The target is a G domain-containing protein from Cypriniformes.

Target sequence: MIRKYKSLMTSVSQVRILMIGPVGAGKSSFFNSINSIFMGRITSKAMSGSAGTSLTTQFRTYPVKDGRQGRLLPFVLCDTMGLEEQSGAGLDIEDITSILQGHVPDHYKFNPITPFQPNEQKASRPASLQEKIHCVVYVIDATKIALMSDKLQEKLTTIRKKVNSLGIPQMVLMTKVDEACPLVEENLQSLYLSSYIKSKVQEVSSWLGVPVSCVLLVKNYSQELELELNCDVLLLTALQQMLNFADDYLDDAGPM

Starting binder sequence: MKKKKKKFKKEIEKALKKLKEIFENDDENLDEEYEKILNELIEVAGEDGAKELKDEFKFAFEIYDAFKEYGDPKELADFIVAFLNFQFDFFFEN

Predicted structure:
């Protein structure tokens, strides 16, 4: 399924998925969970800086290997560290736009006062389709939806509108669904029977403006010693949807 | 309008029940049974209504096929059908 995924566009070697969300929402845990599945065992690999509590906003990319000796899978997870509601320190819309359009290099540290400015070489030509973001994912902790500040909601909504204007597909990854609902915590099989989870899906869809069908539900690995089928089903289902939407975007963009 | 939505919902529930039986019986002709379910839904829902349903059912078959060897088929079938029912509840509420 995902291991045999190939872009329909021969000019794109990797699908680039941008994860946006506050620290602790589950971006690093999702990366580790995906990495664990493709390694075939629980690992503790984390996204750099997500564990570092940096106040500096930085763009980073994180590839995944198919097994210990496998090739890189045809996707990369991207992160903008420091999207928290910290005043004056977060990314502005111009920086997000530069990321979406593929102008921001890996490891770039954003200046809170000065927007990103491409160097002279990049200013002379537009970014290729391969360098752009192909799918945006808003990572939201199911246990903290009611605690989310109006300021953070407005920031995410502003980003969503910009992403929409660029025609880039966008989805929500709702994490910690087991912690949010006791029935799901007792048995992950009950996830889709939970009226509480259903109401949280509707709530996020309503204020963010993302369709309910684009709200993906996962339980990231955290304390488990072994891979579990139900977690893998949720995680790989979510990843496959991200790739499917990105593939649709790449088809619409056409060859460059 | 309410009669049309109620009839459509009943056809979807019928399709989900049939899908569950196909998964639980581990039918060797999954692709053929999938196409039969989709064609019946297209006849009831029309092309526009069936398009979103087609994508969700196709995805459910792909998930089942990918994971059927790694767990209890009955539990996997229940999980996937619950997923489809969850998604379709939003369709009827909107």

All structures and binding outcomes here are computed predictions, not laboratory measurements.

Q: In the starting binder, Phe59 rests against the target's Thr237, Gln240 and Gln241, and Asp89 forms a salt bridge with its Lys198. If F59S+D89Y went into the binder, would the complex be more or less stable?

A: Far less stable, by prediction. The mutant cannot be placed reliably on the target. Giving up both an aromatic surface and a charge pair probably accounts for this. The starting design remains the running best.

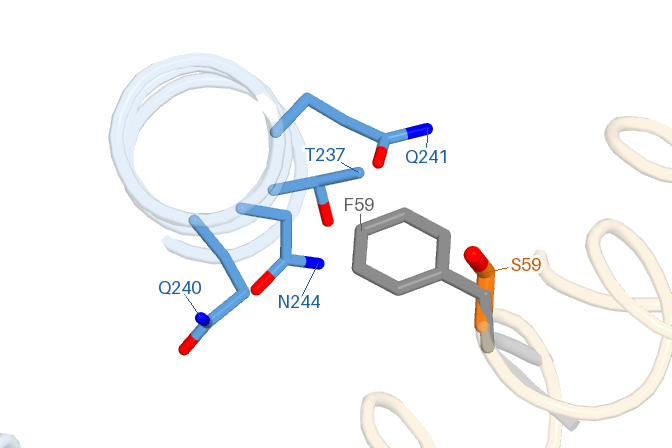
F59S beside target Thr237, Gln240 and Gln241, with the old side chain gray, the new one orange and target residues blue. Throughout, dashed lines are the polar contacts of just the one model drawn; the text follows the consensus of the predictions, so the two can differ.

Q: Binder Phe67 sits among target Leu229, Asp232, Val233 and Leu236, while Glu75 grazes target Gln189. Gain, loss or no change from F67R+E75Q?

A: A large predicted loss, with no dependable binding geometry. Arginine's charge probably suits this mostly nonpolar patch poorly, despite the nearby Asp232, though E75Q may contribute.

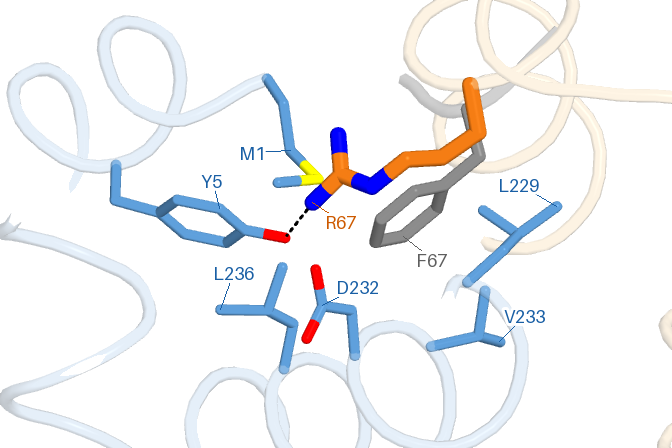
F67R with target Leu229, Asp232, Val233 and Leu236.

Q: Binder Phe67 covers that same patch, and Phe86 contacts target Tyr192, Lys198, Val201 and Leu217. If F67Y+F86I were the only difference from the running best, would binding remain the same?

A: No, it is predicted to decrease sharply. No trustworthy arrangement emerges. The cost could come from burying a hydroxyl at 67, removing the ring at 86, or both.

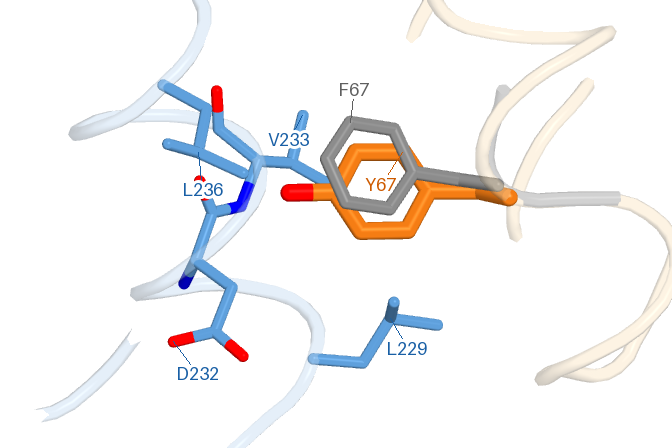
F67Y laid onto the earlier design's pose, near target Leu229, Asp232, Val233 and Leu236.

Q: Binder Glu62 and Tyr70 only brush target Met1 and Leu229, respectively. Would E62Q+Y70H likely compromise the binder's hold on the target?

A: Yes, the predicted hold weakens. Gln62 gains a hydrogen bond to target Asn244 and His70 still brushes Leu229, so the contacts do not explain the loss.

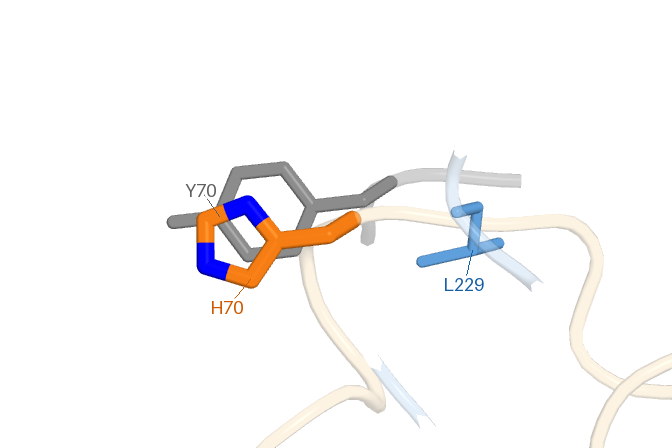
Y70H next to target Leu229.

Q: Binder Phe67 lies on the target helix running from Leu229 to Leu236, and Tyr70 skims Leu229. Indicate whether F67Y+Y70P raises, lowers or preserves binding.

A: It lowers predicted binding. Tyr67 keeps target Val233 and Leu236 and reaches Tyr5, but leaves Leu229 and Asp232. Pro70 still skims Leu229. The ring's altered seating may be costly, and proline may strain the binder's third helix.

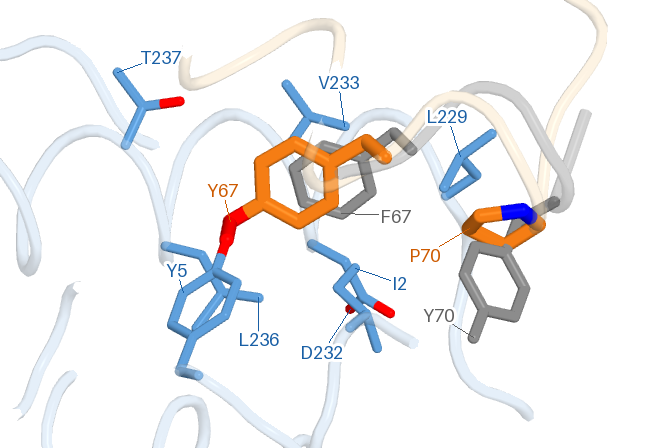
F67Y+Y70P with target Tyr5, Leu229, Asp232, Val233 and Leu236.

Q: Binder Phe79 nestles among target Gln189, Tyr192, Asn230, Val233 and Leu234, sharing Val233 with binder Phe67. With F67Y+F79D, would the complex be more or less stable?

A: Much less stable in the prediction, with the binder's placement left uncertain. F67Y has already appeared in poorer mutants, and burying a charged aspartate at 79 plausibly adds a penalty.

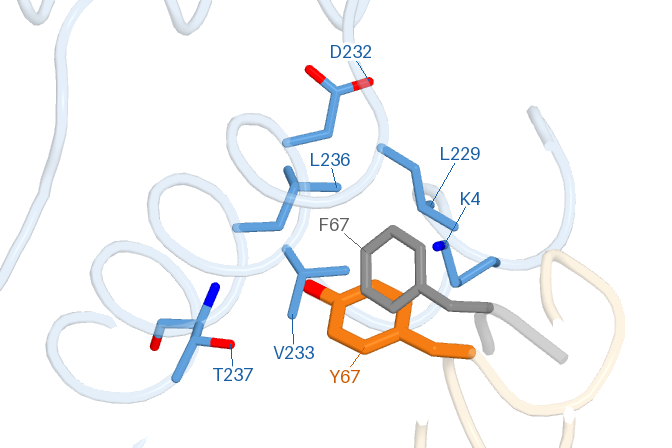
F67Y amid target Leu229, Asp232, Val233, Leu236 and Thr237.

Q: Binder Phe79 occupies that pocket beside target Tyr192, while Glu93 makes a salt bridge to target Lys198 and a hydrogen bond to Gln202. Gain, loss or no change from F79Y+E93R?

A: A large computed loss. Tyr79 hydrogen-bonds to Tyr192 and keeps Val233 and Leu234, but leaves Gln189 and Asn230. Arg93 finds no lasting partner. New contacts elsewhere with target Tyr5 and Asn244 do not compensate. Reversing the charge near Lys198 is a plausible cause, as is a poorly accommodated hydroxyl at 79.

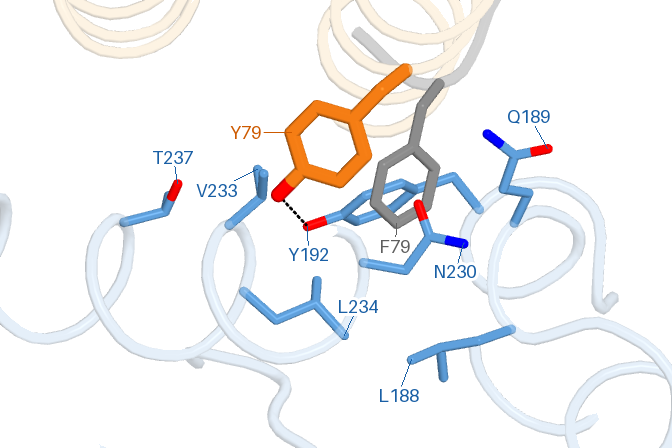
F79Y with target Gln189, Tyr192, Asn230, Val233 and Leu234.

Q: Binder Phe83 and Phe86 both lean on target Tyr192, and Tyr70 just reaches target Leu229. If Y70H+F83L+F86L were the only difference from the running best, would binding remain the same?

A: No, a steep decrease is predicted, and the mutant has no reliable docked position. Leucines may be unable to replace the flat rings around Tyr192, although the three mutations cannot be judged separately.

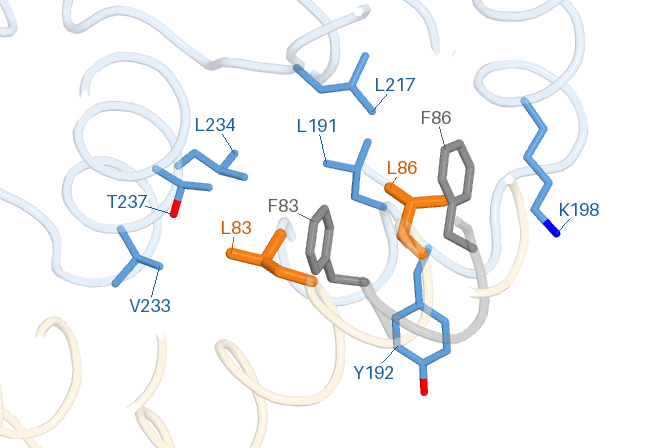
F83L+F86L near target Tyr192, Lys198, Leu217 and Thr237.

Q: Binder Phe59 meets target Thr237, Gln240 and Gln241, while Tyr70 has only glancing contact with target Leu229. Would F59L+Y70K likely compromise the binder's hold?

A: Unlikely; the hold is predicted to tighten. Leu59 stays against Gln240 and Gln241, and binder Ala66 now meets target Met1. Lys70 lies near target Arg3, a pairing of like charges that offers no obvious benefit. Leucine may fit the glutamine-lined surface more comfortably, but its effect is not isolated. Both mutations are carried forward in the new running best.

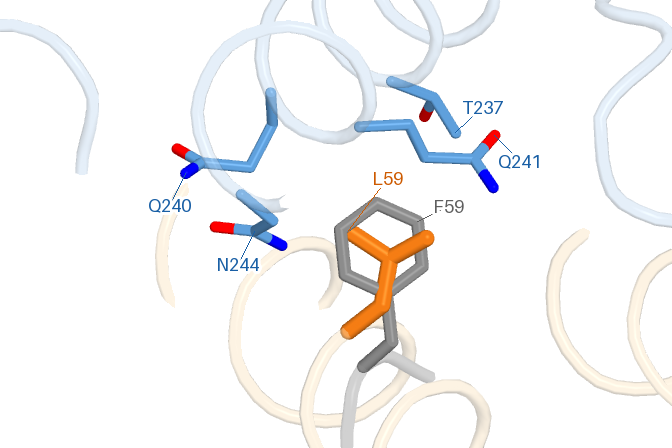
F59L facing target Thr237, Gln240, Gln241 and Asn244.

Q: Binder Phe79 spans the pocket between target Tyr192 and Val233, and Gln87 lightly touches target Val212 and Ser213. Indicate whether F79L+Q87S raises, lowers or preserves binding.

A: It lowers computed binding. Leu79 retains only Tyr192 and Val233, and Ser87 makes no persistent contact. The binder shifts: its Leu59 gains target Thr237, but its Glu93 loses the bond to target Gln202. Leucine probably underfills the pocket while offering no polar bond in return.

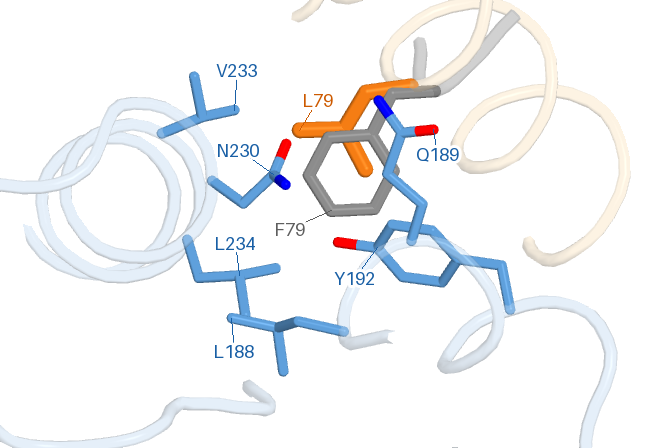
F79L among target Gln189, Tyr192, Asn230, Val233 and Leu234.

Q: Binder Phe79 and Phe86 both contact target Tyr192, with Phe86 also reaching Lys198, Val201 and Leu217. If F79I+F86E went in, would the complex be more or less stable?

A: Less stable, as modelled. The binder shifts, putting Ile79 against target Leu229, Asn230 and Val233, and Glu86 against target Tyr192 and Leu193. Binder Asp89 loses its salt bridge to Lys198. Replacing two rings with a smaller side chain and a charged one seems to unseat the fourth helix.

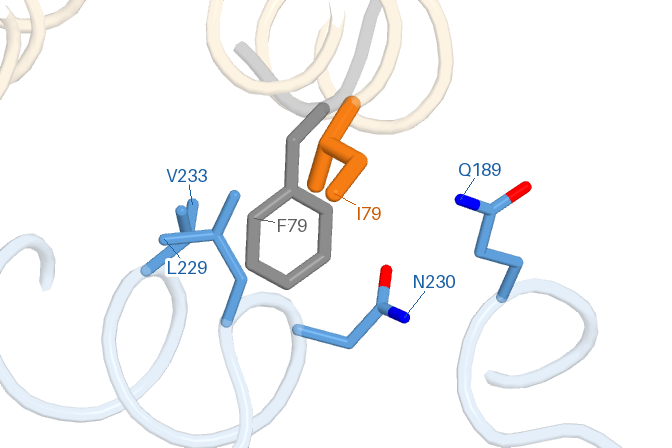
F79I with target Gln189, Leu229, Asn230 and Val233, the old binder laid onto the new pose.

Q: Binder Glu21 has no regular partner on the target, whereas Phe90 covers target Lys198, Val201, Gln202 and Val212. Gain, loss or no change from E21K+F90L?

A: Essentially no predicted change. Leu90 covers the same residues, and Lys21 remains unengaged. This suggests that nonpolar bulk is enough at 90, with or without a ring. Neither mutation is kept.

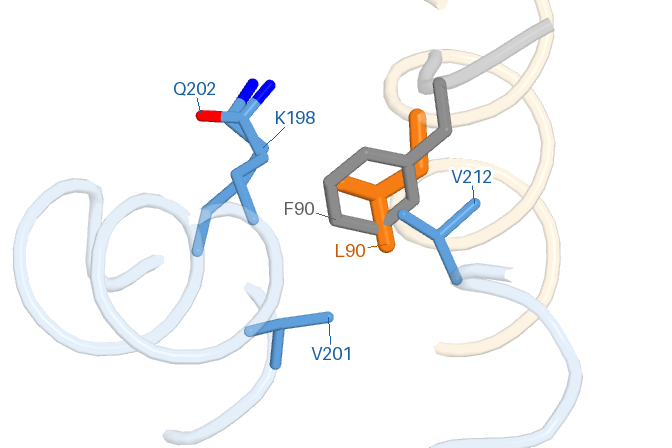
F90L against target Lys198, Val201, Gln202 and Val212.

Q: Binder Phe79 fills the pocket lined by target Asn230 and Val233, and Phe86 reaches from target Tyr192 to Val201. If F79N+F86Y were the only difference from the running best, would binding remain the same?

A: Yes, it is expected to stay about the same. Asn79 hydrogen-bonds to Asn230 and touches Val233, while Tyr86 keeps target Tyr192 and Leu217. Binder Glu62 gains a bond to target Asn244, though Phe90 loses target Val201 and Gln202. The new hydrogen bonds may offset the lost packing. The running best is unchanged.

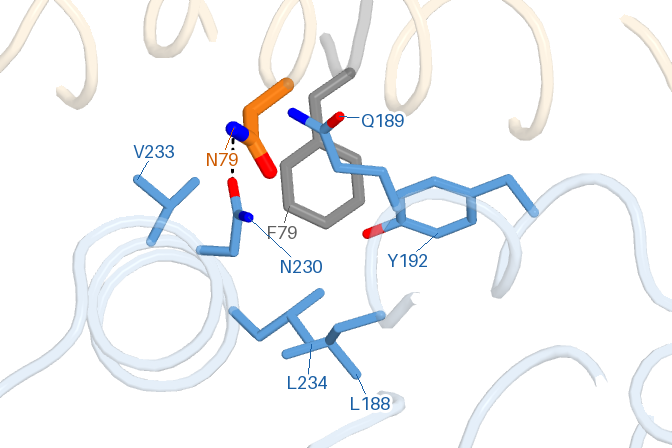
F79N beside target Tyr192, Asn230, Val233 and Leu234.

Q: Binder Ala66 rests on target Met1, and Gln87 only grazes target Val212 and Ser213. Would A66I+Q87R likely compromise the binder's hold?

A: Unlikely; the modelled hold tightens. Arg87 lies along Ser213 and hydrogen-bonds to its backbone and to target Gln241. Ile66 brushes target Ile2, Leu236 and Gln240. Binder Glu62 also gains target Gln240 and Asn244, and Phe83 gains target Thr237. Arginine's reach and hydrogen-bond donors offer a plausible explanation, but Ile66 may share the credit. This mutant becomes the running best.

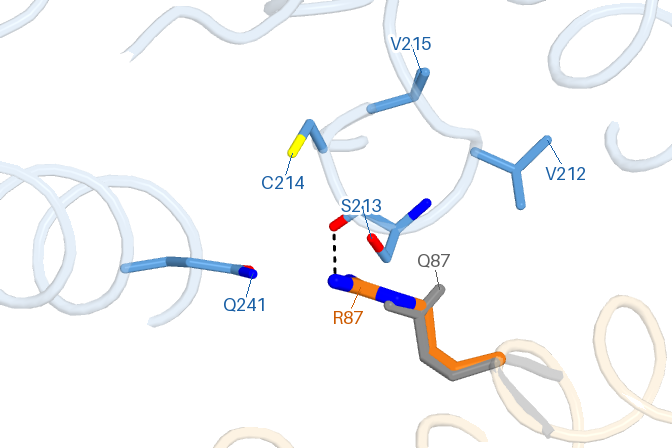
Q87R with target Val212, Ser213, Val215 and Gln241.

Q: Binder Glu75 skims target Gln189, part of the pocket around binder Phe79. Indicate whether E75N+F79I raises, lowers or preserves binding.

A: It lowers predicted binding. Asn75 hydrogen-bonds to Gln189, but Ile79 holds only target Val233. Binder Phe86 loses target Val201, and Arg87 loses its bond to target Gln241. Isoleucine probably leaves too much of the pocket empty and, unlike asparagine, its side chain cannot bond to Asn230.

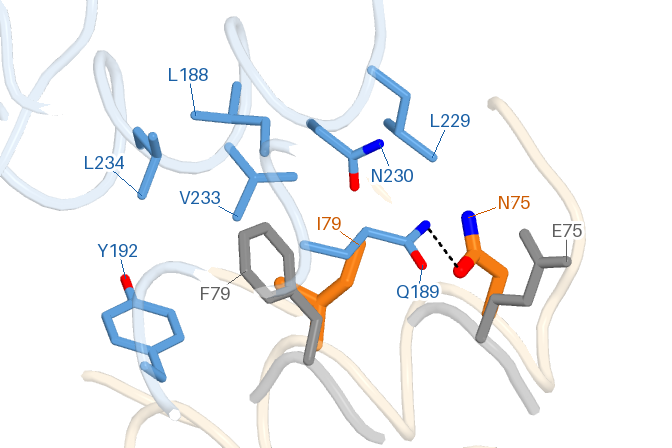
E75N+F79I near target Gln189, Tyr192, Asn230 and Val233.

Q: Binder Asp55 sits near the like-charged target Asp248, Glu62 engages target Gln240 and Asn244, and Phe79 occupies its pocket by target Tyr192. With D55M+E62Q+F79W, would the complex be more or less stable?

A: More stable, by prediction. Trp79 keeps phenylalanine's partners, adds target Leu188 and hydrogen-bonds to Asn230. Met55 settles against target Phe245, and Gln62 retains glutamate's contacts. Binder Arg87 and Glu93 lose their bonds to target Gln241 and Gln202, respectively. A fuller pocket and relief of charge repulsion probably outweigh those losses, though neither effect is isolated. All three mutations join the running best.

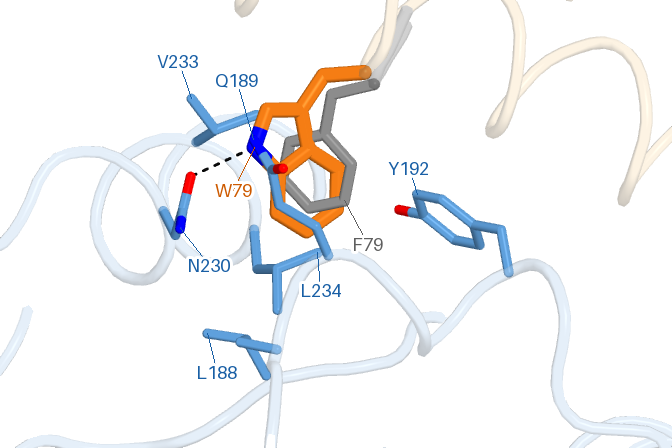
F79W among target Leu188, Gln189, Tyr192, Asn230, Val233 and Leu234.

Q: Binder Leu59 now contacts target Thr237, Gln240 and Gln241, while Trp79 reaches target Leu188 and bonds to Asn230. Gain, loss or no change from L59F+W79F?

A: A large predicted loss. Phe79 gives up Leu188 and Asn230, and Phe59 gives up Gln240. Binder Ile66 and Phe83 also lose target Met1 and Thr237, respectively. This supports the value of Leu59 and Trp79 as a pair without showing which matters more, and both are retained.

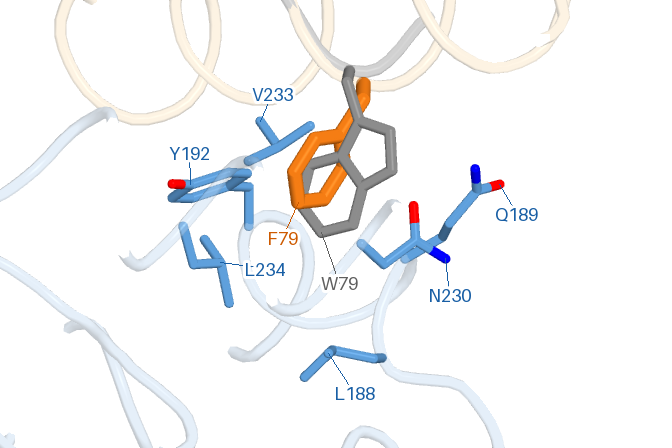
W79F with target Leu188, Gln189, Tyr192, Asn230, Val233 and Leu234.

The best design overall carries D55M+F59L+E62Q+A66I+Y70K+F79W+Q87R and is predicted to bind far better than the start, with a confidently modelled interface.

Final binder sequence: MKKKKKKFKKEIEKALKKLKEIFENDDENLDEEYEKILNELIEVAGEDGAKELKMEFKLAFQIYDIFKEKGDPKELADWIVAFLNFRFDFFFEN

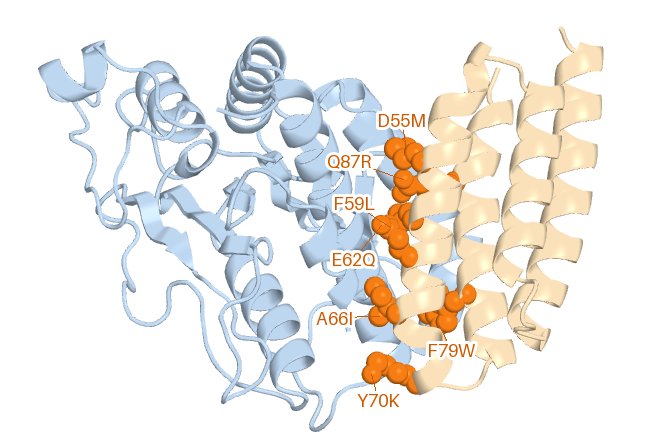
The whole final complex, with the target pale blue, the binder pale orange and side chains that differ from the start as orange spheres.

The predictions favor a largely nonpolar face on the binder's third and fourth helices, edged with polar contacts. On the fourth helix, they favor tryptophan at 79, which both fills the pocket by target Tyr192 and bonds to Asn230. Aromatic rings at binder positions 83 and 86 suit Tyr192, while either phenylalanine or leucine appears to serve at 90. A long hydrogen-bond donor, arginine, at 87 reaches the backbone of target Ser213, and acidic residues at 89 and 93 pair with target Lys198.

On the third helix, the favored combination puts Phe67 on target Leu229, Val233 and Leu236, Leu59 and Ile63 by target Thr237, and an uncharged Met55 on target Phe245. Binder Gln62, Ile66 and Lys70 arrive in improved mutants, but their separate value is unknown.

The predictions disfavor mutants with a charge at binder positions 67, 79 or 86, tyrosine at 67 or 79, or leucine or isoleucine in place of the rings around target Tyr192. They also disfavor those that remove an acidic partner of target Lys198. Every mutant combines mutations, so each of these preferences is an inference about a position rather than an isolated effect.